Target, a phosphohistidine phosphatase from Adhaeribacter: MRYHLFICRHAKAENPTFHQADYDRDLTEQGRLEASQAGEWLQQSGHKPDLIVCSSARRTLSTASIIANKINYYQRDILSIRELYDSTKTKLLHYLTKIDKNHSNVLLVGHNPGVSMLIATLCNTNRGNVPTGSVHHLWFEMEEWNQLEYTKTSGYETNIVAS

Starting binder, a 125-residue nanobody: QVQLQESGGGLVQAGGSLRLSCAASGHTSNLNLMGWFRQAPGKEREFVGAITRTDGSTSYADSVKDRFTISRDNAKNTVYLEMNNLKPEDTAVYYCAANDLYYTGPSGPVSAQYWGQGTQVTVSS

This is the structural model for those sequences.
């Protein structure tokens, strides 16, 4: 059975300051455009996510919300998960393995370095740090998400323009 | 419970380069934002730049943009400030600063949870 995983690094966020909590940093105007373009790319893929999961940080939730709007995914169905904030690739992977098998098209919106390391691990190819707003589409031939760690990735594509 | 120790300060001629380091020790598992402030003689302490652990995002004061670069080694809990094309106006005591991941402090231009003791940078003409 084919499963589709979309991994997105949140779009461009406000610069950090010492008087604003990192959790509360939100997207810039440019970041909102990046998220909208990521949503358009995802819509054109023909693989509409049936589950959107994100870190609960403002910037990841805003990215997920903008993408959801573009693909006609209901906003209140977005899973905002506190444990995914500042998550390692190991924690991200562990979360993905517990997803119900009824969800065959999953979008994960997270943070670097965790998302870059997760992509590298799943693709068995180091692509370096991924840019903000990038979407990475991986697909797998497996029966359920708990097989993810042991299933060879069947394909990969991304909205990044190669230089 | 976090201690910040700066190093790498000194005397340098205008146009030269210098690299500052700040090592964090103690209960560092929750540190996120690390960065630098500076205070010139007779002036107020001012922001120089910062970098996050969570995504490597950076912020710089306009006066040092394109001349200074902040990087960090998360395994060593150390932040670096590479200062290039130094000017006499860059002469100051440079202070390392850091915040925990969820820290929310008072509003203001000089606000940080943890401070180092500072290192002197002197740029001669």
């Amino acid at each position: 059975m084919r499963y589709h995983l979309f991994i997105c690094r949140h779009a461009k966020a406000e610069n950090p300051t010492f008087h604003q909590a990192d959790y509360d940093r939100d997207l810039t105007e440019q970041g909102r455009l990046e998220a909208s373009q990521a949503g358009e790319w995802l819509q054109q893929s023909g693989h509409k996510p049936d589950l959107i999961v994100c870190s609960s940080a403002r910037r990841t939730l805003s990215t997920a919300s903008i993408i959801a709007n573009k693909i006609n995914y209901y906003q209140r169905d977005i899973l905002s998960i506190r444990e995914l904030y500042d998550s390692t690739k190991t924690k991200l992977l562990h979360y993905l393995t517990k997803i119900d098998k009824n969800h065959s098209n999953v979008l994960l919106v997270g943070h670097n370095p965790g998302v870059s390391m997760l992509i590298a691990t799943l693709c068995n190819t180091n692509r370096g740090n991924v840019p903000t707003g990038s979407v990475h589409h991986l697909w797998f031939e497996m029966e359920e998400w708990n097989q993810l760690e042991y299933t060879k990735t069947s394909g990969y594509e991304t909205n990044i323009v190669a230089s | 419970q976090v201690q910040l120790q700066e190093s790498g300060g000194g005397l340098v001629q205008a146009g030269g380069s210098l690299r500052l380091s700040c090592a964090a020790s103690g209960h560092t598992s929750n540190l996120n934002l690390m960065g630098w402030f500076r205070q010139a003689p007779g002036k107020e302490r001012e922001f120089v730049g910062a970098i996050t652990r969570t995504d490597g995002s950076t912020s710089y004061a306009d006066s040092v943009k394109d001349r200074f670069t902040i990087s960090r080694d998360n395994a060593k809990n150390t932040v670096y400030l590479e200062m290039n094309n130094l000017k006499p106006e860059d002469t100051a005591v440079y202070y390392c600063a850091a915040n925990d991941l969820y820290y929310t402090g008072p509003s203001g231009p000089v606000s940080a949870q943890y401070w180092g003791q500072g290192t002197q940078v002197t740029v001669s003409s």

The site is a mix of loops and helices. Target Phe18 sits on a loop, surrounded by binder Leu33, Phe37, Phe47, Ala50, Ala97, Asn99 and Ala112. The binder's CDR2 loop meets charged target residues, including Arg25 and Asp86, while CDR3 rests against target Tyr23 and Tyr85. Numbering is sequential along each chain and follows no antibody scheme.

Each variant is made from the incumbent, the best design so far, and compared with it. All structures and binding effects are computed estimates that only experiments could confirm.

## Variant 1

Does mutating Thr58 to Trp and Asn99 to Tyr weaken binding?

Result: Yes, it is predicted to, and the starting design stays. In CDR3, Asn99 lies against target Phe18 and hydrogen-bonds to its backbone, whereas Thr58 in CDR2 only grazes the target. Tyrosine may crowd Phe18, but the variant cannot be placed reliably and neither mutation is isolated.

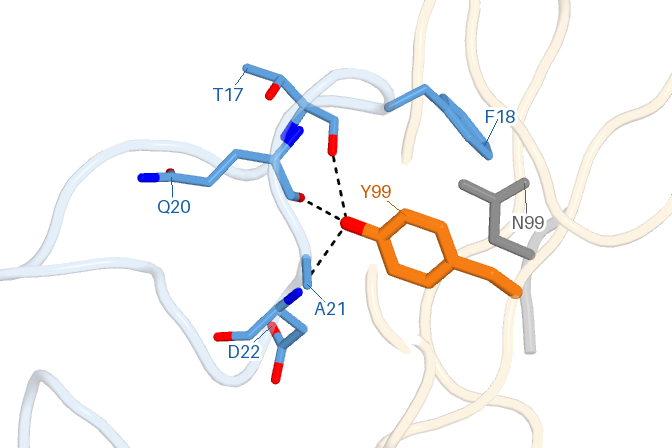
Binder Asn99 to Tyr near target Thr17, Phe18 and Ala21, with the old side chain gray, the new one orange and target residues blue. Here and below, any dashes link polar atoms that lie close in one sampled model; some don't hold up in repeat predictions, and the text doesn't count them.

## Variant 2

Should Thr54 to Ile be considered a gain-of-binding variant?

Result: Yes, the predicted gain is large, and it becomes the incumbent. Threonine at this CDR2 position touches target Asp86; isoleucine keeps that contact and also reaches Tyr85. The larger, nonpolar side chain probably suits the aromatic ring better.

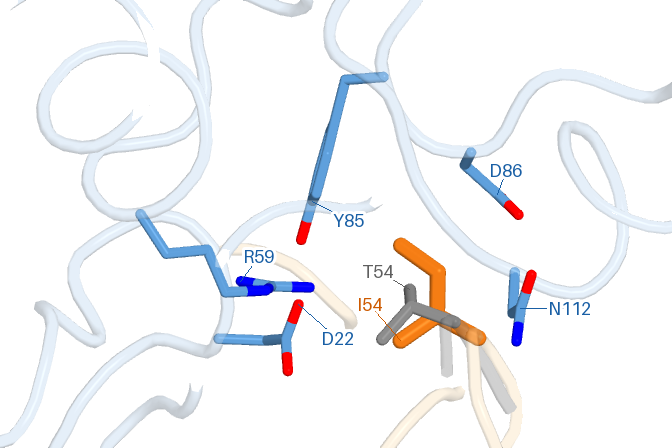
Binder Thr54 to Ile, with target Arg59, Tyr85 and Asp86.

## Variant 3

With Arg53 to Gly, Tyr103 to His and Gly105 to Asn, in which direction does binding move?

Result: Steeply downward, by prediction. Glycine removes the CDR2 salt bridge to target Asp86, while CDR3 positions 103 and 105 make only glancing contact before and after. Binder Asn99 also loses its hydrogen bond to target Phe18. The missing salt bridge is a plausible cause, though it is not tested alone.

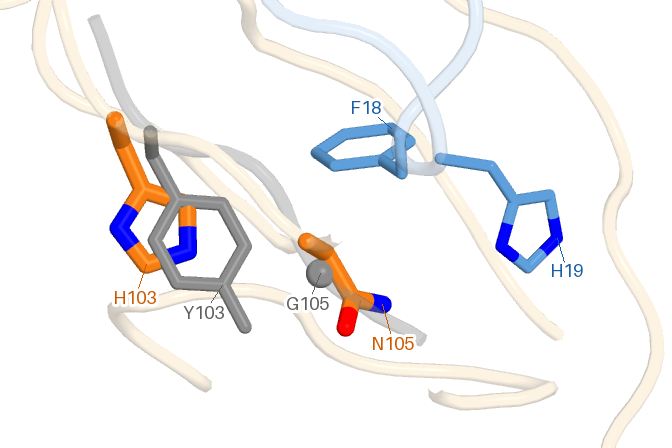
Binder Gly105 to Asn and Tyr103 to His, with target Phe18 and His19.

## Variant 4

How does the combination of Asp55 to Glu, Leu101 to Pro and Thr104 to Arg fare against the incumbent?

Result: It is predicted to fare better, and all three mutations carry forward. Asp55 in CDR2 pairs with target Arg25 and Arg59. Glutamate, one carbon longer, pairs with Arg9 and Arg59 and hydrogen-bonds to His10 and His111, suggesting that extra reach suits this basic pocket.

In CDR3, Pro101 keeps leucine's contact with target Tyr85, gives up Asp86 and adds backbone hydrogen bonds with Asp22 and Tyr23. Binder Arg104 forms a salt bridge to target Asp24, where threonine hardly meets the target. Any of the three could contribute.

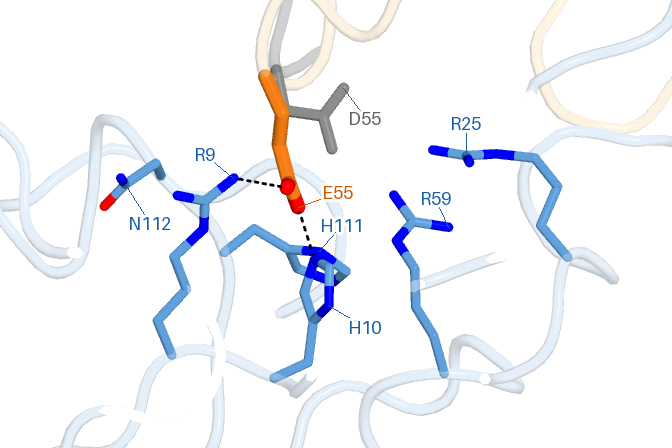
Binder Asp55 to Glu among target Arg9, His10, Arg25, Arg59 and His111.

## Variant 5

Would Gly35 to Tyr, Thr58 to Val and Ser59 to Leu make binding worse or better?

Result: Much worse, as modelled, with no dependable bound arrangement. In the incumbent, Gly35 of CDR1 just reaches target Phe18; in CDR2, Thr58 skims target Pro16 and Ser59 rests on it. A tyrosine replacing glycine may take space that Phe18 needs, although the other mutations could also hurt.

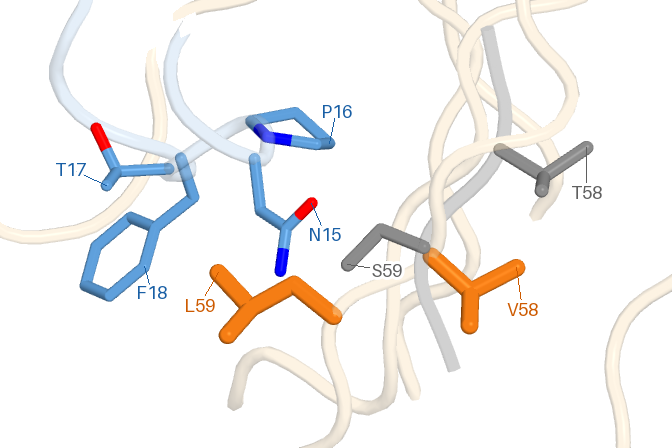
Binder Ser59 to Leu and Thr58 to Val, beside target Asn15 through Phe18.

## Variant 6

Is Gly56 to Ser an upgrade?

Result: No, the prediction is more of a sidegrade, and glycine stays. Neither residue at this CDR2 position holds a lasting contact with the target, which fits the lack of effect.

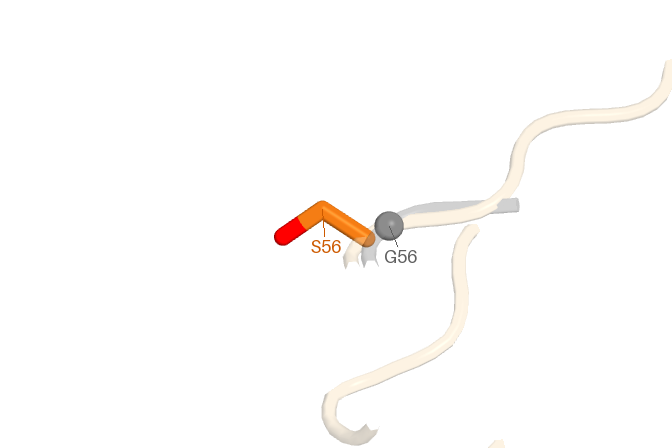
Binder Gly56 to Ser, with no target residue near enough to draw.

## Variant 7

Does mutating Ala50 to Phe, Ala97 to Phe and Asn99 to Val weaken binding?

Result: Yes, the computed loss is large. All three original residues, from CDR2 and CDR3, touch target Phe18. The variant yields no trustworthy complex to inspect, but two added rings probably overfill the pocket, and valine's side chain cannot hydrogen-bond as asparagine's does.

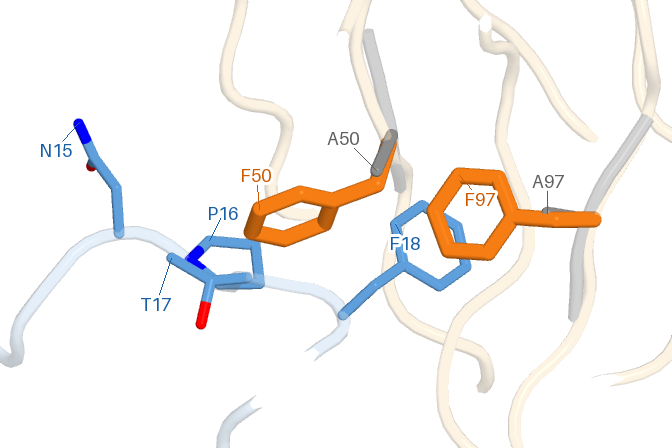
Binder Ala50 to Phe and Ala97 to Phe, laid onto the incumbent's pose beside target Asn15 through Phe18.

## Variant 8

Does Ser57 to Trp count as a gain-of-binding variant?

Result: No, predicted binding is about the same, and serine is kept. Tryptophan retains this CDR2 position's contact with target Pro16 and adds Asn15. Meanwhile, binder Glu55 and Ser59 lose their packing against target Asn112 and Pro16 respectively, so gains and losses may cancel.

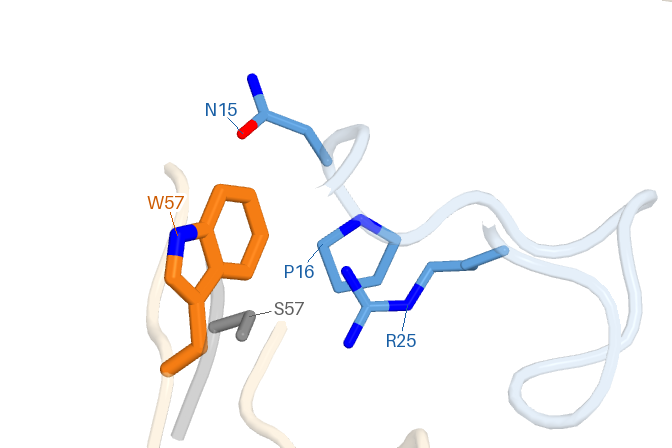
Binder Ser57 to Trp, with target Asn15, Pro16 and Arg25.

## Variant 9

Which way does binding shift with Ser57 to Asn and Ser111 to Tyr?

Result: Downward, as predicted binding deteriorates. Asn57 still touches target Pro16 and adds a hydrogen bond to Arg25. In CDR3, however, Ser111 sits against target His19, while tyrosine only brushes Phe18. That loss may outweigh the new bond.

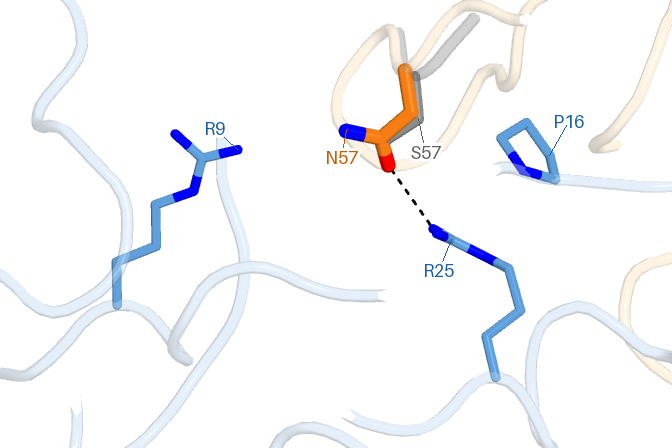
Binder Ser57 to Asn, with target Arg9, Pro16 and Arg25.

## Variant 10

How does Leu33 to Phe fare compared with the incumbent?

Result: It is predicted to fare far worse. Both side chains at this CDR1 position touch target Pro16, Thr17 and Phe18, so the contacts do not explain the drop. Perhaps a rigid ring fits this loop less well than leucine.

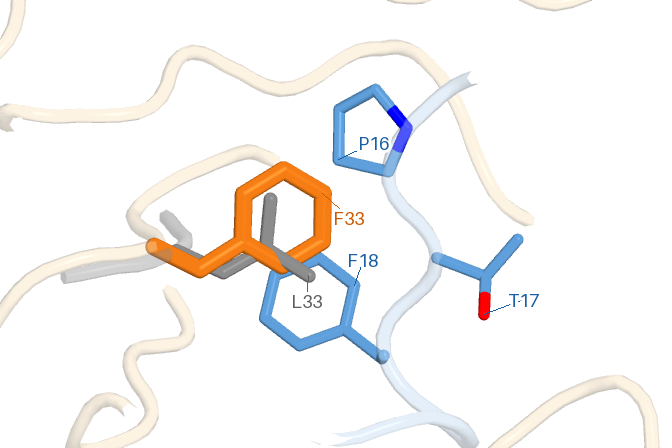
Binder Leu33 to Phe, with target Pro16, Thr17 and Phe18.

## Variant 11

Hypothetically, would Asn99 to Phe make this a worse binder or a better one?

Result: Far worse, in the prediction. Phenylalanine touches target Phe18 and Ala21 but forfeits the hydrogen bond to the Phe18 backbone. Binder Pro101 also loses its hold on target Asp22, Tyr23 and Tyr85. This single mutation suggests that a compact, polar residue at 99 helps seat CDR3.

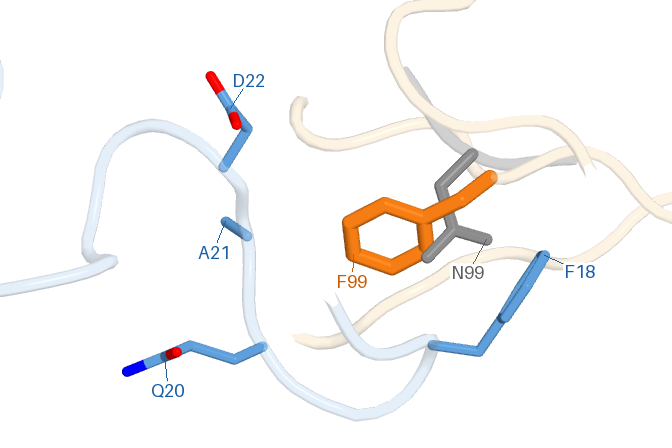
Binder Asn99 to Phe, with target Phe18, Gln20, Ala21 and Asp22.

## Variant 12

Is Ser29 to Phe together with Asn32 to Asp an upgrade?

Result: Yes, a predicted upgrade, and both CDR1 mutations join the incumbent. Position 29 has no persistent target contact either way. Asn32 touches and hydrogen-bonds to target Asp22; aspartate bonds to its backbone but brings two negative charges close.

Elsewhere, binder Thr52 gains contact with target Asp22, Ile54 with target His111, and Glu55 bonds to the target Asn112 backbone, while binder Pro101 loses its backbone bonds. Closer seating of CDR2 may offset the repulsion, but neither mutation can be credited alone.

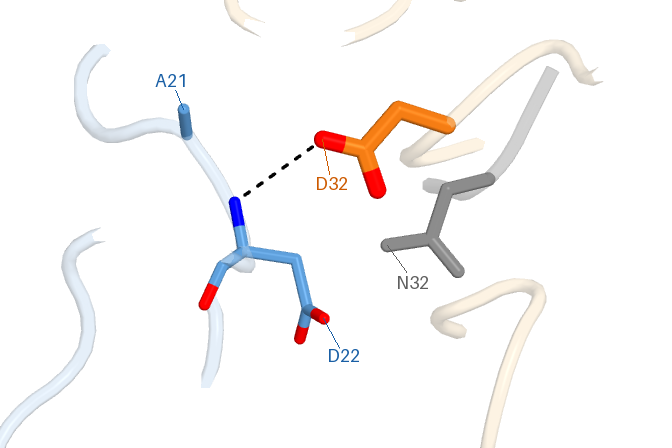
Binder Asn32 to Asp, with target Ala21 and Asp22.

## Variant 13

Do Gly35 to Ile, Ile54 to Gln and Arg104 to Tyr weaken binding?

Result: Yes, predicted binding falls sharply, and no convincing complex emerges. The mutations add bulk near target Phe18, put a polar residue where isoleucine meets target Tyr85, Asp86 and His111, and remove the charge paired with target Asp24. Each is a possible cause.

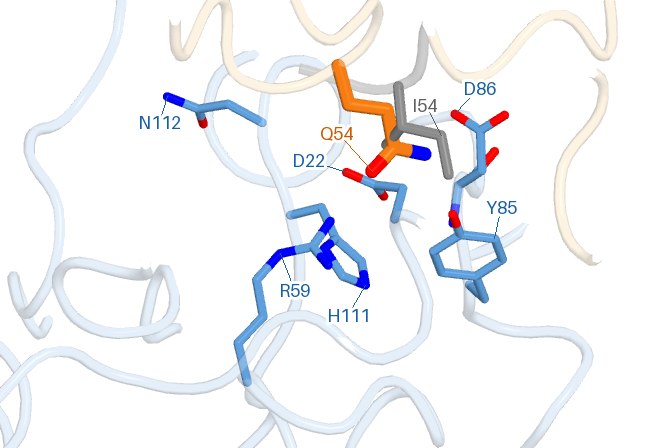
Binder Ile54 to Gln, with target Tyr85, Asp86 and His111.

## Variant 14

Should Ala50 to Gly, Ser57 to Trp and Ser107 to Ile be considered a gain-of-binding combination?

Result: No, it is expected to lose a great deal of binding. Glycine gives up alanine's contact with target Phe18. Trp57 settles on target Asn15 and Pro16, and position 107 in CDR3 still only skims target His19. Binder Pro101 regains contacts, but Asp32, Thr52 and Ile54 each lose one. Since Trp57 is neutral in an earlier background, a looser Phe18 pocket is a reasonable suspect.

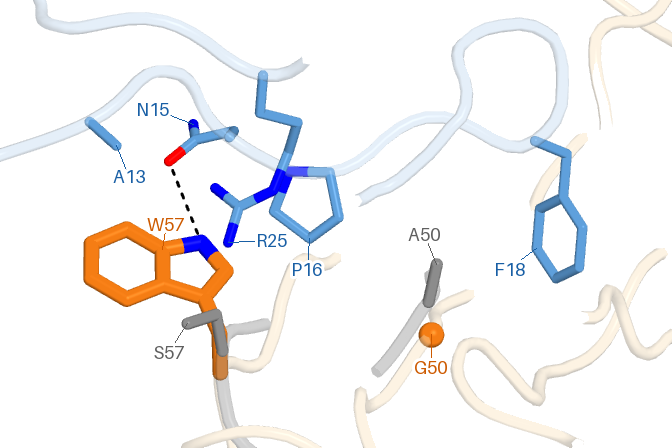
Binder Ser57 to Trp and Ala50 to Gly, with target Asn15, Pro16 and Phe18.

## Variant 15

For Ser59 to Met, Arg104 to His and Gly105 to Thr, what is the direction of any change in binding?

Result: Strongly downward, as computed. Met59 still touches target Asn15 and Pro16 but lacks serine's hydrogen bond to the Pro16 backbone. His104, shorter than arginine and mostly uncharged, loses the salt bridge to target Asp24. Thr105 preserves the backbone bond with target His19, so the first two mutations look likelier to blame.

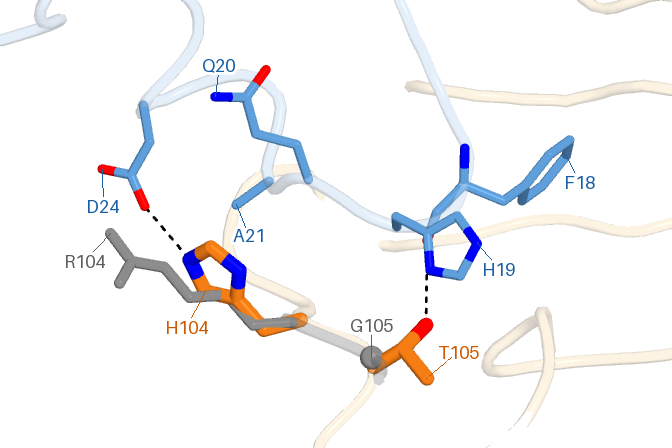
Binder Arg104 to His and Gly105 to Thr, with target His19, Gln20, Ala21 and Asp24.

## Variant 16

How does the variant with Asp32 to Lys, Thr52 to Tyr and Arg53 to Tyr fare?

Result: It fares much worse in the prediction, and the incumbent stands. Despite its complementary charge, Lys32 does not pair with target Asp22, and aspartate's bond to that backbone is gone. Binder Tyr52 gains hydrogen bonds to target Asp22 and Asp86, but Tyr53 loses the Asp86 salt bridge, and binder Ile54 leaves target Tyr85 and His111 for Pro113. The new bonds apparently cannot repay these losses.

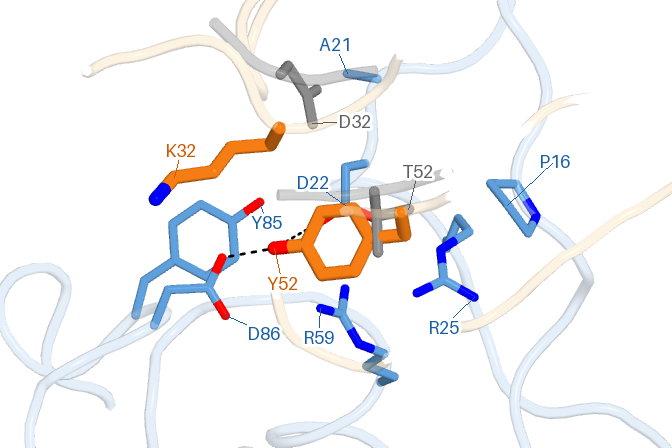
Binder Thr52 to Tyr and Asp32 to Lys, with target Pro16, Asp22, Tyr85 and Asp86.

## What does this target want from a binder?

The best design overall is variant 12: QVQLQESGGGLVQAGGSLRLSCAASGHTFNLDLMGWFRQAPGKEREFVGAITRIEGSTSYADSVKDRFTISRDNAKNTVYLEMNNLKPEDTAVYYCAANDPYYRGPSGPVSAQYWGQGTQVTVSS

It carries Ser29 to Phe, Asn32 to Asp, Thr54 to Ile, Asp55 to Glu, Leu101 to Pro and Thr104 to Arg. Its predicted binding is far better than the starting design's, and its interface is modelled with confidence.

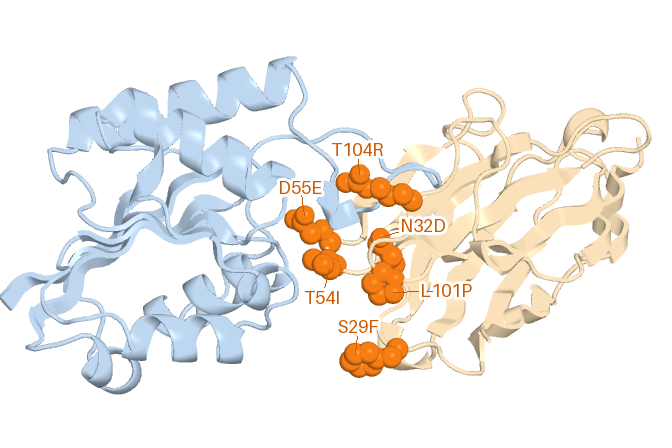
The final complex, with the target pale blue, the binder pale orange and side chains that differ from the start as orange spheres.

The predictions favor a close-fitting pocket for target Phe18, built from binder Leu33, framework Phe37 and Phe47, and alanines at 50, 97 and 112, with Asn99 bonding to the target backbone. Phenylalanine at 33 or 99 is costly by itself, and every combination that enlarges 35, 50 or 97, or shrinks 50, does badly.

In CDR2, they favor hydrophobic Ile54 against target Tyr85, the only improvement traced to a single mutation. The best design also matches charges: binder Glu55 with target Arg9 and Arg59, binder Arg53 with target Asp86, and binder Arg104 with target Asp24. Small polar side chains at binder 32 and 59 bond to the target backbone. Support for these charged and polar choices comes from combined mutations.

Binder positions 56 and 57 tolerate the single substitutions tried, without benefit. Elsewhere, the predictions argue against crowding the Phe18 pocket or trading salt bridges and bonds to the target backbone for extra bulk.